Biochemist: The target is holo-[acyl-carrier-protein] synthase from Elusimicrobiota: MNVGIDIEEVERFVKYVRDKKFLERIFAKEEISYSIPRKNVAQYLAARFAAKEAVWKALSTRNKKFTIADISVRNTKDGKPQVYIKNKKYKRIDISLSHTDKYVAAVAIAF

The starting nanobody is: DVQLQASGGGSVQAGGSLRLSCVASQNLSRFSRFGWYRQVPGSQRERVALIDHLLIDYAGSVEGRFTISRDNAKNSIYLQMNNLKPEDSAVYYCRASANGAYWGQGTQVTVSS

Computed backbone of the complex, before any changes:
């Protein structure tokens, strides 16, 4: 069982909200389409990045053949976050997110 | 036991350039975040630049003048500092992190008017 954690400043993502090419290098289309129509786009982008980073850290002891861009977090219809790596569902990991106006935190537990 | 060795500091006239280097004792691929910080005596360290994979951020006071980069083959992180100002004078520290954080020893940068 491995744990990854990440905390991100929401302000860090404000400048990227309109940079579609840059977002596409980091985020999956599903993450972008979920985030862009929101009131607080930067917070949603920060949450997705924090989750990707937490997952990346939680899997750091395994032979990683993927980049942070290959990780995406997509919500099910009931709002549960689900991890995908290279567009395949990754089942042996759980994540949780929390935020304030200024910060987002993510934790990932790989089992 | 990760060690970071920072170097490249020195004295330069305002408007000049310096390139800081930070060499890690282990493969950079084991870390997720790298950064440069600076500290003036009596003040807290301030974040100057971060690089997380492809995501790069700078403090507003240095944006457009400083560039962070990494070279995985040399296990090195760099800070290219252009158009230096006296306000940039500080001890500069590199930092590497994943689940824990590691700091290099500082390298002094002094910019004279």
């Amino acid at each position: 069982m491995n744990v990854g954690i990440d905390i991100e400043e929401v302000e860090r993502f404000v400048k990227y909200v309109r940079d579609k090419k840059f977002l596409e290098r980091i985020f999956a289309k599903e993450e972008i389409s979920y985030s862009i129509p929101r009131k607080n786009v930067a917070q949603y982008l920060a949450a997705r990045f924090a989750a990707k980073e937490a997952v990346w850290k939680a899997l750091s002891t395994r032979n990683k053949k993927f980049t942070i861009a290959d990780i995406s977090v997509r919500n099910t219809k009931d709002g549960k976050p689900q991890v995908y790596i290279k567009n395949k569902k990754y089942k042996r990991i759980d994540i949780s997110l929390s935020h304030t106006d200024k910060y987002v935190a993510a934790v990932a537990i790989a089992f | 036991d990760v060690q970071l060795q920072a170097s490249g500091g020195g004295s330069v006239q305002a408007g000049g350039s310096l390139r800081l280097s930070c060499v890690a004792s282990q493969n950079l691929s084991r870390f997720s975040r790298f950064g440069w910080y600076r500290q003036v005596p009596g003040s807290q360290r301030e974040r100057v630049a971060l690089i997380d994979h492809l995501l790069i951020d700078y403090a507003g006071s240095v944006e457009g003048r400083f560039t962070i980069s990494r070279d995985n083959a040399k296990n090195s992180i760099y800070l290219q500092m252009n158009n230096l100002k006296p306000e940039d004078s500080a001890v500069y520290y590199c930092r590497a992190s994943a689940n824990g954080a590691y700091w290099g020893q500082g390298t002094q940068v002094t910019v004279s008017s």

Structural biologist: Every structure and binding outcome here comes from computation, with nothing measured.

Biochemist: Numbering each chain sequentially, what does the nanobody substitution L55->Y do?

Structural biologist: L55, in CDR2, rests against target R12, F13, Y16, F22 and F49. The mutant shows a large predicted loss and cannot be placed reliably. That largely aromatic pocket may have no room or partner for tyrosine's hydroxyl.

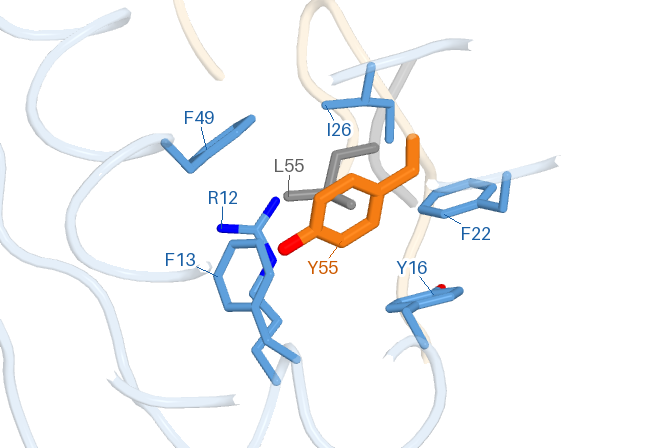
L55->Y among target R12, F13, Y16, F22 and F49, with the old side chain gray, the new one orange and target residues blue. The close-ups each come from a single predicted structure, whose polar contacts are dashed; only those that persist from model to model count as bonds in the text.

Biochemist: What about S29->R/S32->G/D52->W?

Structural biologist: In CDR1, S29 grazes target W56, while S32 lies against it and hydrogen-bonds to target E53. In CDR2, D52 meets target F49 and forms a salt bridge with R12, close to the acidic E8. The combination is predicted to diminish binding. With no dependable model of the complex, the cause stays open.

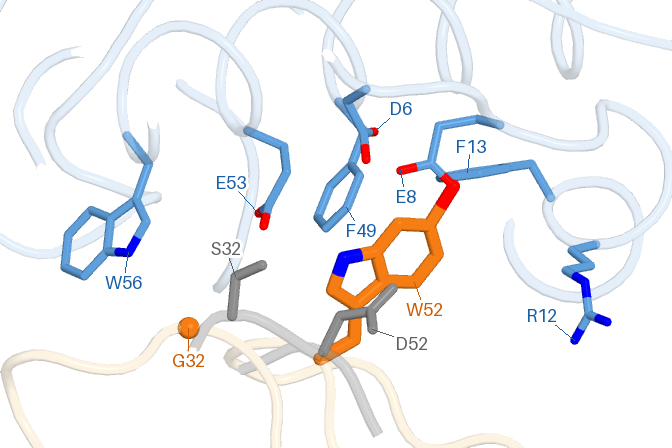
D52->W and S32->G near target E8, R12, F49, E53 and W56.

Biochemist: And S29->E/D52->E/L54->G?

Structural biologist: This revisits 29 and 52 and alters CDR2's L54, which leans on target R25 and I26. Predicted binding is about unchanged. E29 still grazes target W56, and G54 makes only faint contact. E52 keeps the bridge to target R12 but sits near the acidic D6, E8 and E53, so the likely repulsion remains.

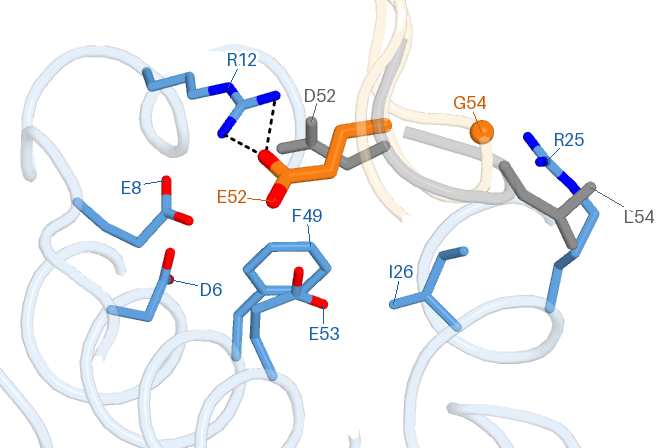
D52->E and L54->G with target D6, E8, R12, R25, I26 and E53.

Biochemist: How does S29->T/L50->I/A98->L fare?

Structural biologist: Besides S29, it involves CDR2's L50, which brushes target R12, and CDR3's A98, whose backbone hydrogen-bonds to target K57. The prediction holds level. T29 and I50 remain peripheral, and L98 trades the hydrogen bond for packing against that lysine, perhaps an even exchange.

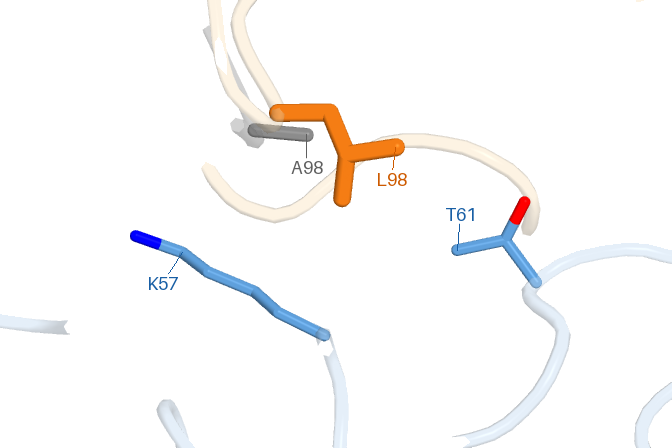
A98->L beside target K57 and T61.

Biochemist: What happens with I56->V in CDR2?

Structural biologist: I56 makes backbone hydrogen bonds to target K15 and Y16. Neither gain nor loss is predicted. Valine retains only the bond to K15, suggesting the other contributes little.

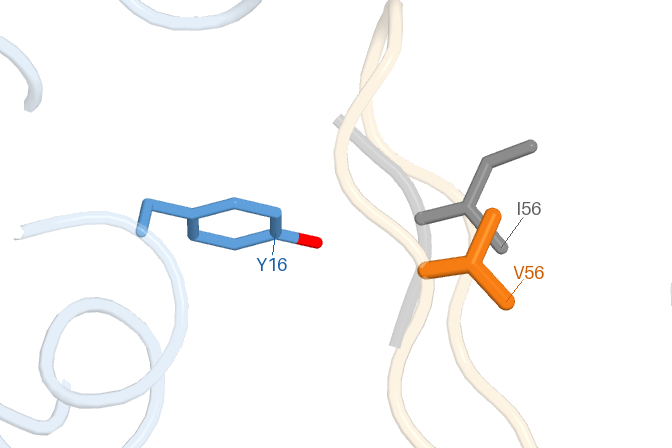
I56->V next to target Y16.

Biochemist: And I56->M?

Structural biologist: Starting from the same isoleucine and its backbone bonds, predicted binding again stays put. Methionine keeps both. Since the main chain makes these contacts, the side chain probably has some freedom.

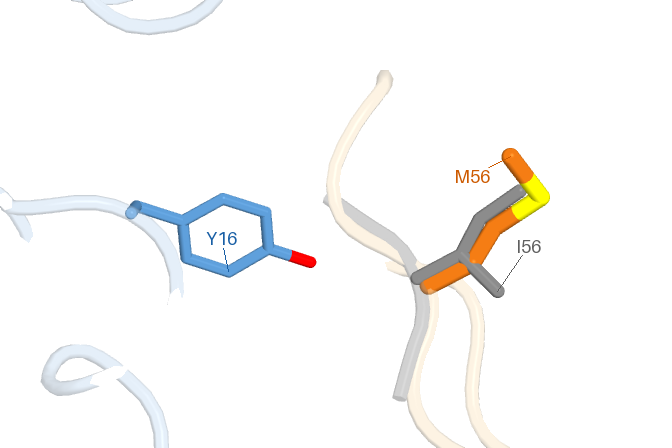
I56->M next to target Y16.

Biochemist: What about Y58->F, further along CDR2?

Structural biologist: Y58 just reaches target K15. The mutant is predicted to bind much as before. F58 has no lasting contact, while nanobody E63 picks up a salt bridge to that lysine. The hydroxyl seems dispensable, and the starting sequence remains the template, the best design so far.

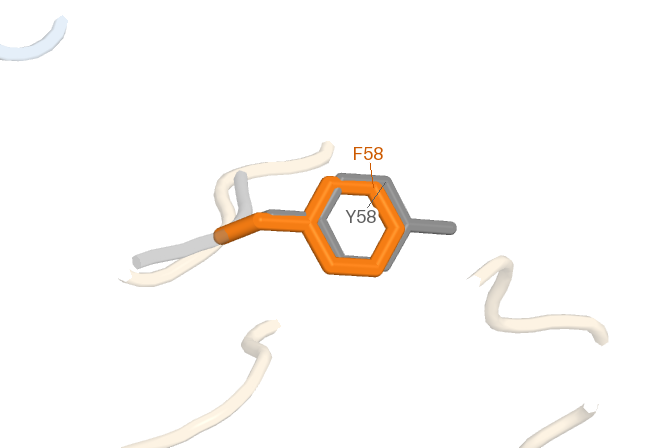
Y58->F, with no target residue near enough to draw.

Biochemist: How about F34->L/L55->I/D57->E?

Structural biologist: F34, in CDR1, has no stable target contact, L55 occupies the aromatic pocket, and CDR2's D57 forms salt bridges with target R12 and K15. This is a predicted gain, and it becomes the template. L34 stays off the interface, and I55 contacts target F22, I26 and F49. E57 gives up target K15 but keeps R12 and hydrogen-bonds to Y16. Its longer reach may help, though no substitution can be credited alone.

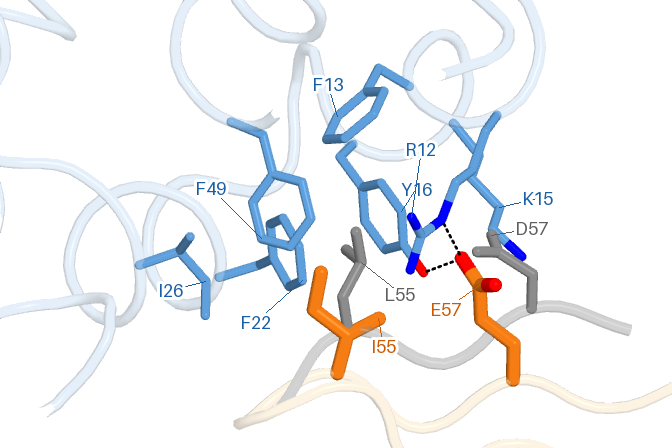
L55->I and D57->E with target R12, K15, Y16, F22, I26 and F49.

Biochemist: What does N99->Y do in CDR3?

Structural biologist: N99 lightly contacts target V3, K57 and S60. Tyrosine is predicted to diminish binding. It makes a hydrogen bond to the backbone of target K57, so the contacts don't explain the loss.

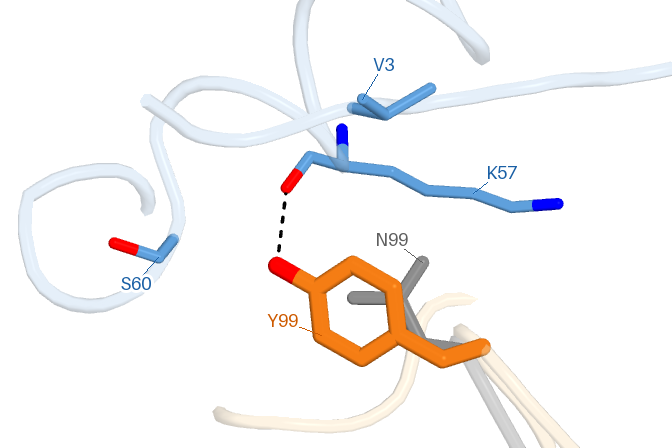
N99->Y near target V3, K57 and S60.

Biochemist: And I55->V/E57->D/N99->S?

Structural biologist: I55 sits against target F22, I26 and F49, E57 engages R12 and Y16, and N99 has those light contacts. A large loss is predicted. V55 contacts target R12, Y16, F22 and F49 but not I26. D57 bridges to target R12 and K15 without the Y16 bond, and S99 loses touch. Valine may underfill the pocket, but all three side chains shrink together.

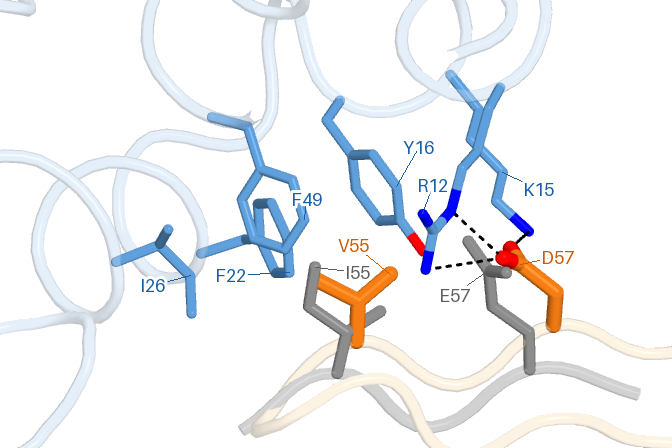
I55->V and E57->D with target R12, K15, Y16, F22, I26 and F49.

Biochemist: What about D52->Q alone?

Structural biologist: D52 pairs with target R12 and lies on F49, with the acidic E8 and E53 nearby. Glutamine is predicted to boost binding and joins the template. It stays on target F49 and hydrogen-bonds to both R12 and E53. A neutral amide can donate and accept hydrogen bonds, so shedding the repulsion apparently outweighs losing the salt bridge.

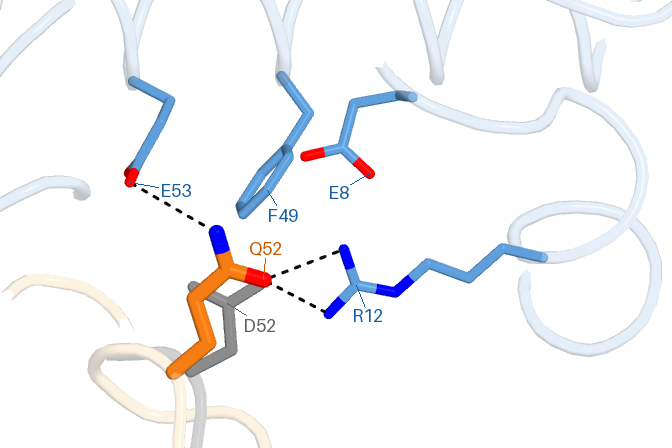
D52->Q among target E8, R12, F49 and E53.

Biochemist: How does L50->H/Q52->L/I55->L compare?

Structural biologist: L50 skims target R12, Q52 makes the hydrogen bonds just described, and I55 now rests on target F22 and F49. Predicted binding diminishes sharply. H50 remains marginal, and L55 shifts to target Y16 and F22. L52 retains target F49 but cannot hydrogen-bond to R12 or E53, which plausibly accounts for part of the loss.

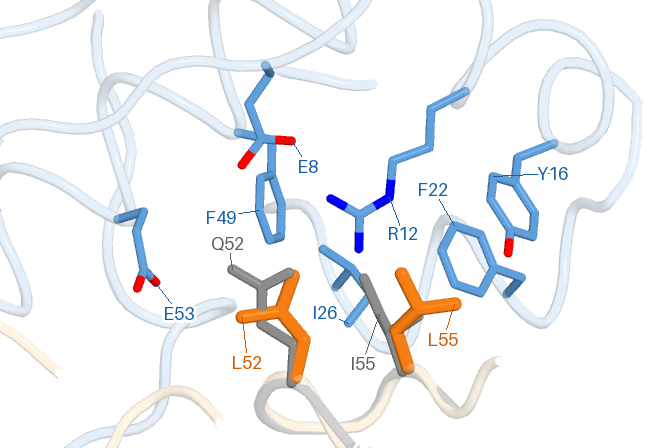
I55->L and Q52->L with target R12, Y16, F22, F49 and E53.

Biochemist: And R30->M/L54->T/I55->P?

Structural biologist: CDR1's R30 grazes target W56, L54 leans on R25 and I26, and I55 contacts F22 and F49. The result is a large predicted loss, with no trustworthy placement. Proline could distort CDR2, although the other substitutions may contribute.

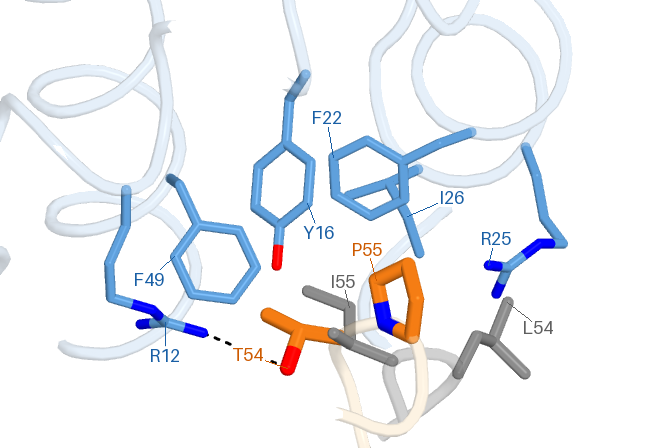
I55->P and L54->T near target F22, R25, I26 and F49.

Biochemist: What about R33->Y/L54->E/I55->F?

Structural biologist: R33, in CDR1, forms salt bridges with target D6, E8 and E53, but lies near the positive R12 and K57. L54 and I55 sit as before. Together they give a predicted gain and make the new template.

Y33 hydrogen-bonds to target D6 and K57 and lies along that lysine. E54 keeps leucine's contacts and adds a salt bridge to target R25. F55 reaches target R12, F13, Y16, F22, I26 and F49. Elsewhere, nanobody N27 and S29 engage target N63 and K64, while E57 loses its bond to Y16. A fuller pocket and better matched charges could both help, but their shares are unknown.

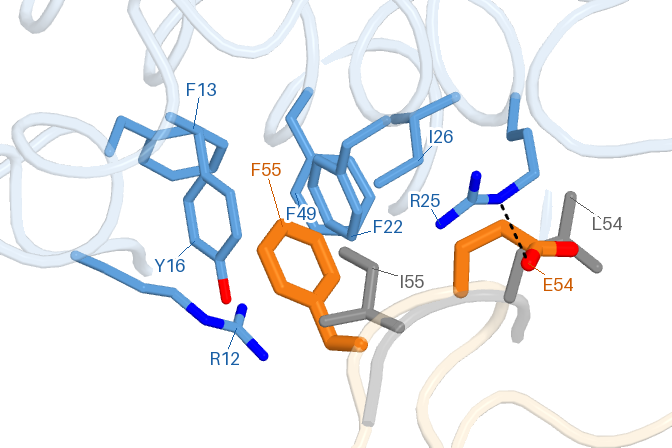
I55->F and L54->E with target F13, Y16, F22, R25, I26 and F49.

Biochemist: How does R30->K/F55->N/N99->S do?

Structural biologist: In this template, R30 lies against target T61 and R62, F55 fills the pocket, and N99 hydrogen-bonds to the backbone of target V3 and K57. The mutant is predicted to diminish binding greatly and has no reliable docked structure. Putting a small polar amide among aromatic rings is one likely cause.

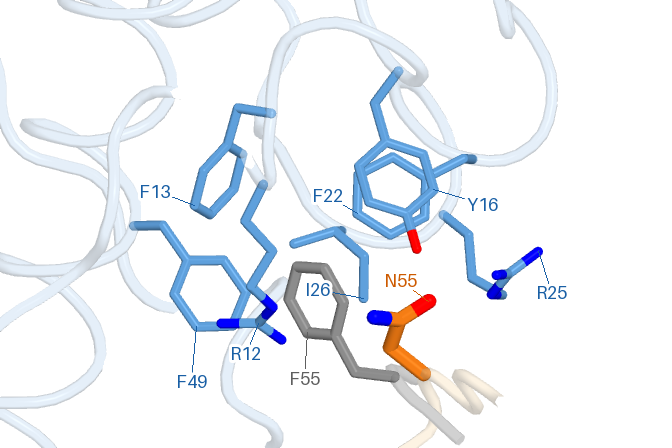
F55->N among target F13, Y16, F22, I26 and F49.

Biochemist: And F55->S?

Structural biologist: This changes only the phenylalanine in that pocket, and it brings a predicted loss. Serine scarcely reaches target R12, Y16 and F22, and nanobody E57 loses its bridge to R12. The ring probably supplies hydrophobic contact and helps position the loop.

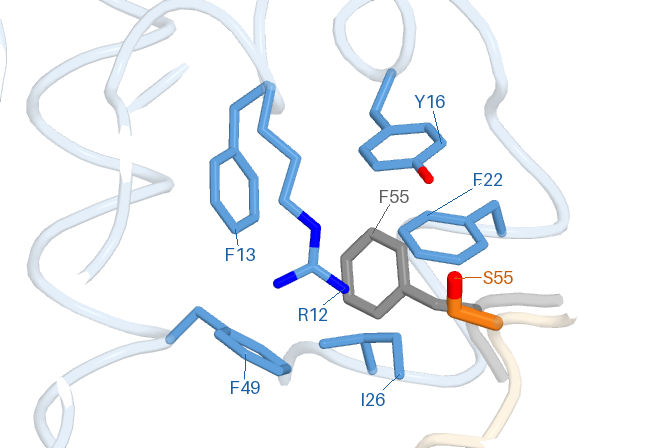
F55->S among target R12, F13, Y16, F22 and F49.

Biochemist: Which design is best overall?

Structural biologist: The one carrying R33->Y/F34->L/D52->Q/L54->E/L55->F/D57->E. Its modelled interface is confident, with a large predicted gain over the start.

Its sequence is: DVQLQASGGGSVQAGGSLRLSCVASQNLSRFSYLGWYRQVPGSQRERVALIQHEFIEYAGSVEGRFTISRDNAKNSIYLQMNNLKPEDSAVYYCRASANGAYWGQGTQVTVSS

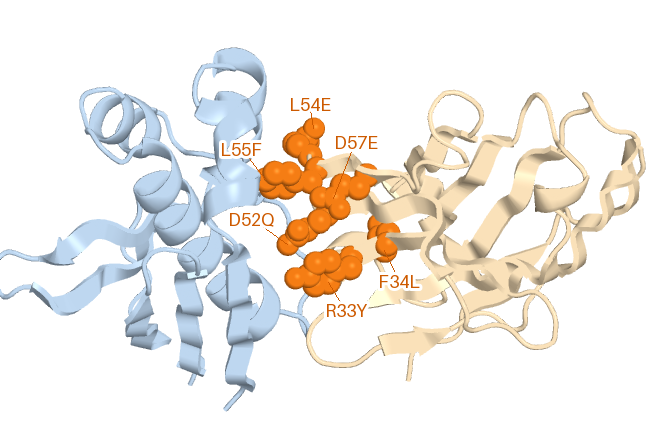
The final complex, with the target pale blue, the nanobody pale orange and side chains that differ from the start as orange spheres.

Biochemist: So what does this target want from a binder?

Structural biologist: The predictions favor a sizeable nonpolar side chain at nanobody position 55, with phenylalanine reaching the most of the pocket around target F13, Y16, F22, I26 and F49. At 52 they favor neutral, polar glutamine between target R12 and E53. Acidic residues at 54 and 57 complement target R25 and R12, and tyrosine at 33 suits the mixed charges of D6 and K57, though these were only introduced in combinations.

The nanobody's unchanged S32 and H53 hydrogen-bond to target E53, its residues 27 to 31 contact target W56 and the loop from T61 to K64, and its N99 holds the target backbone. Positions 56 and 58 tolerate conservative substitutions. The predictions argue against serine or tyrosine at 55, tyrosine at 99 and a negative charge at 52, and less directly against hydrophobic residues at 52 and valine, proline or asparagine at 55.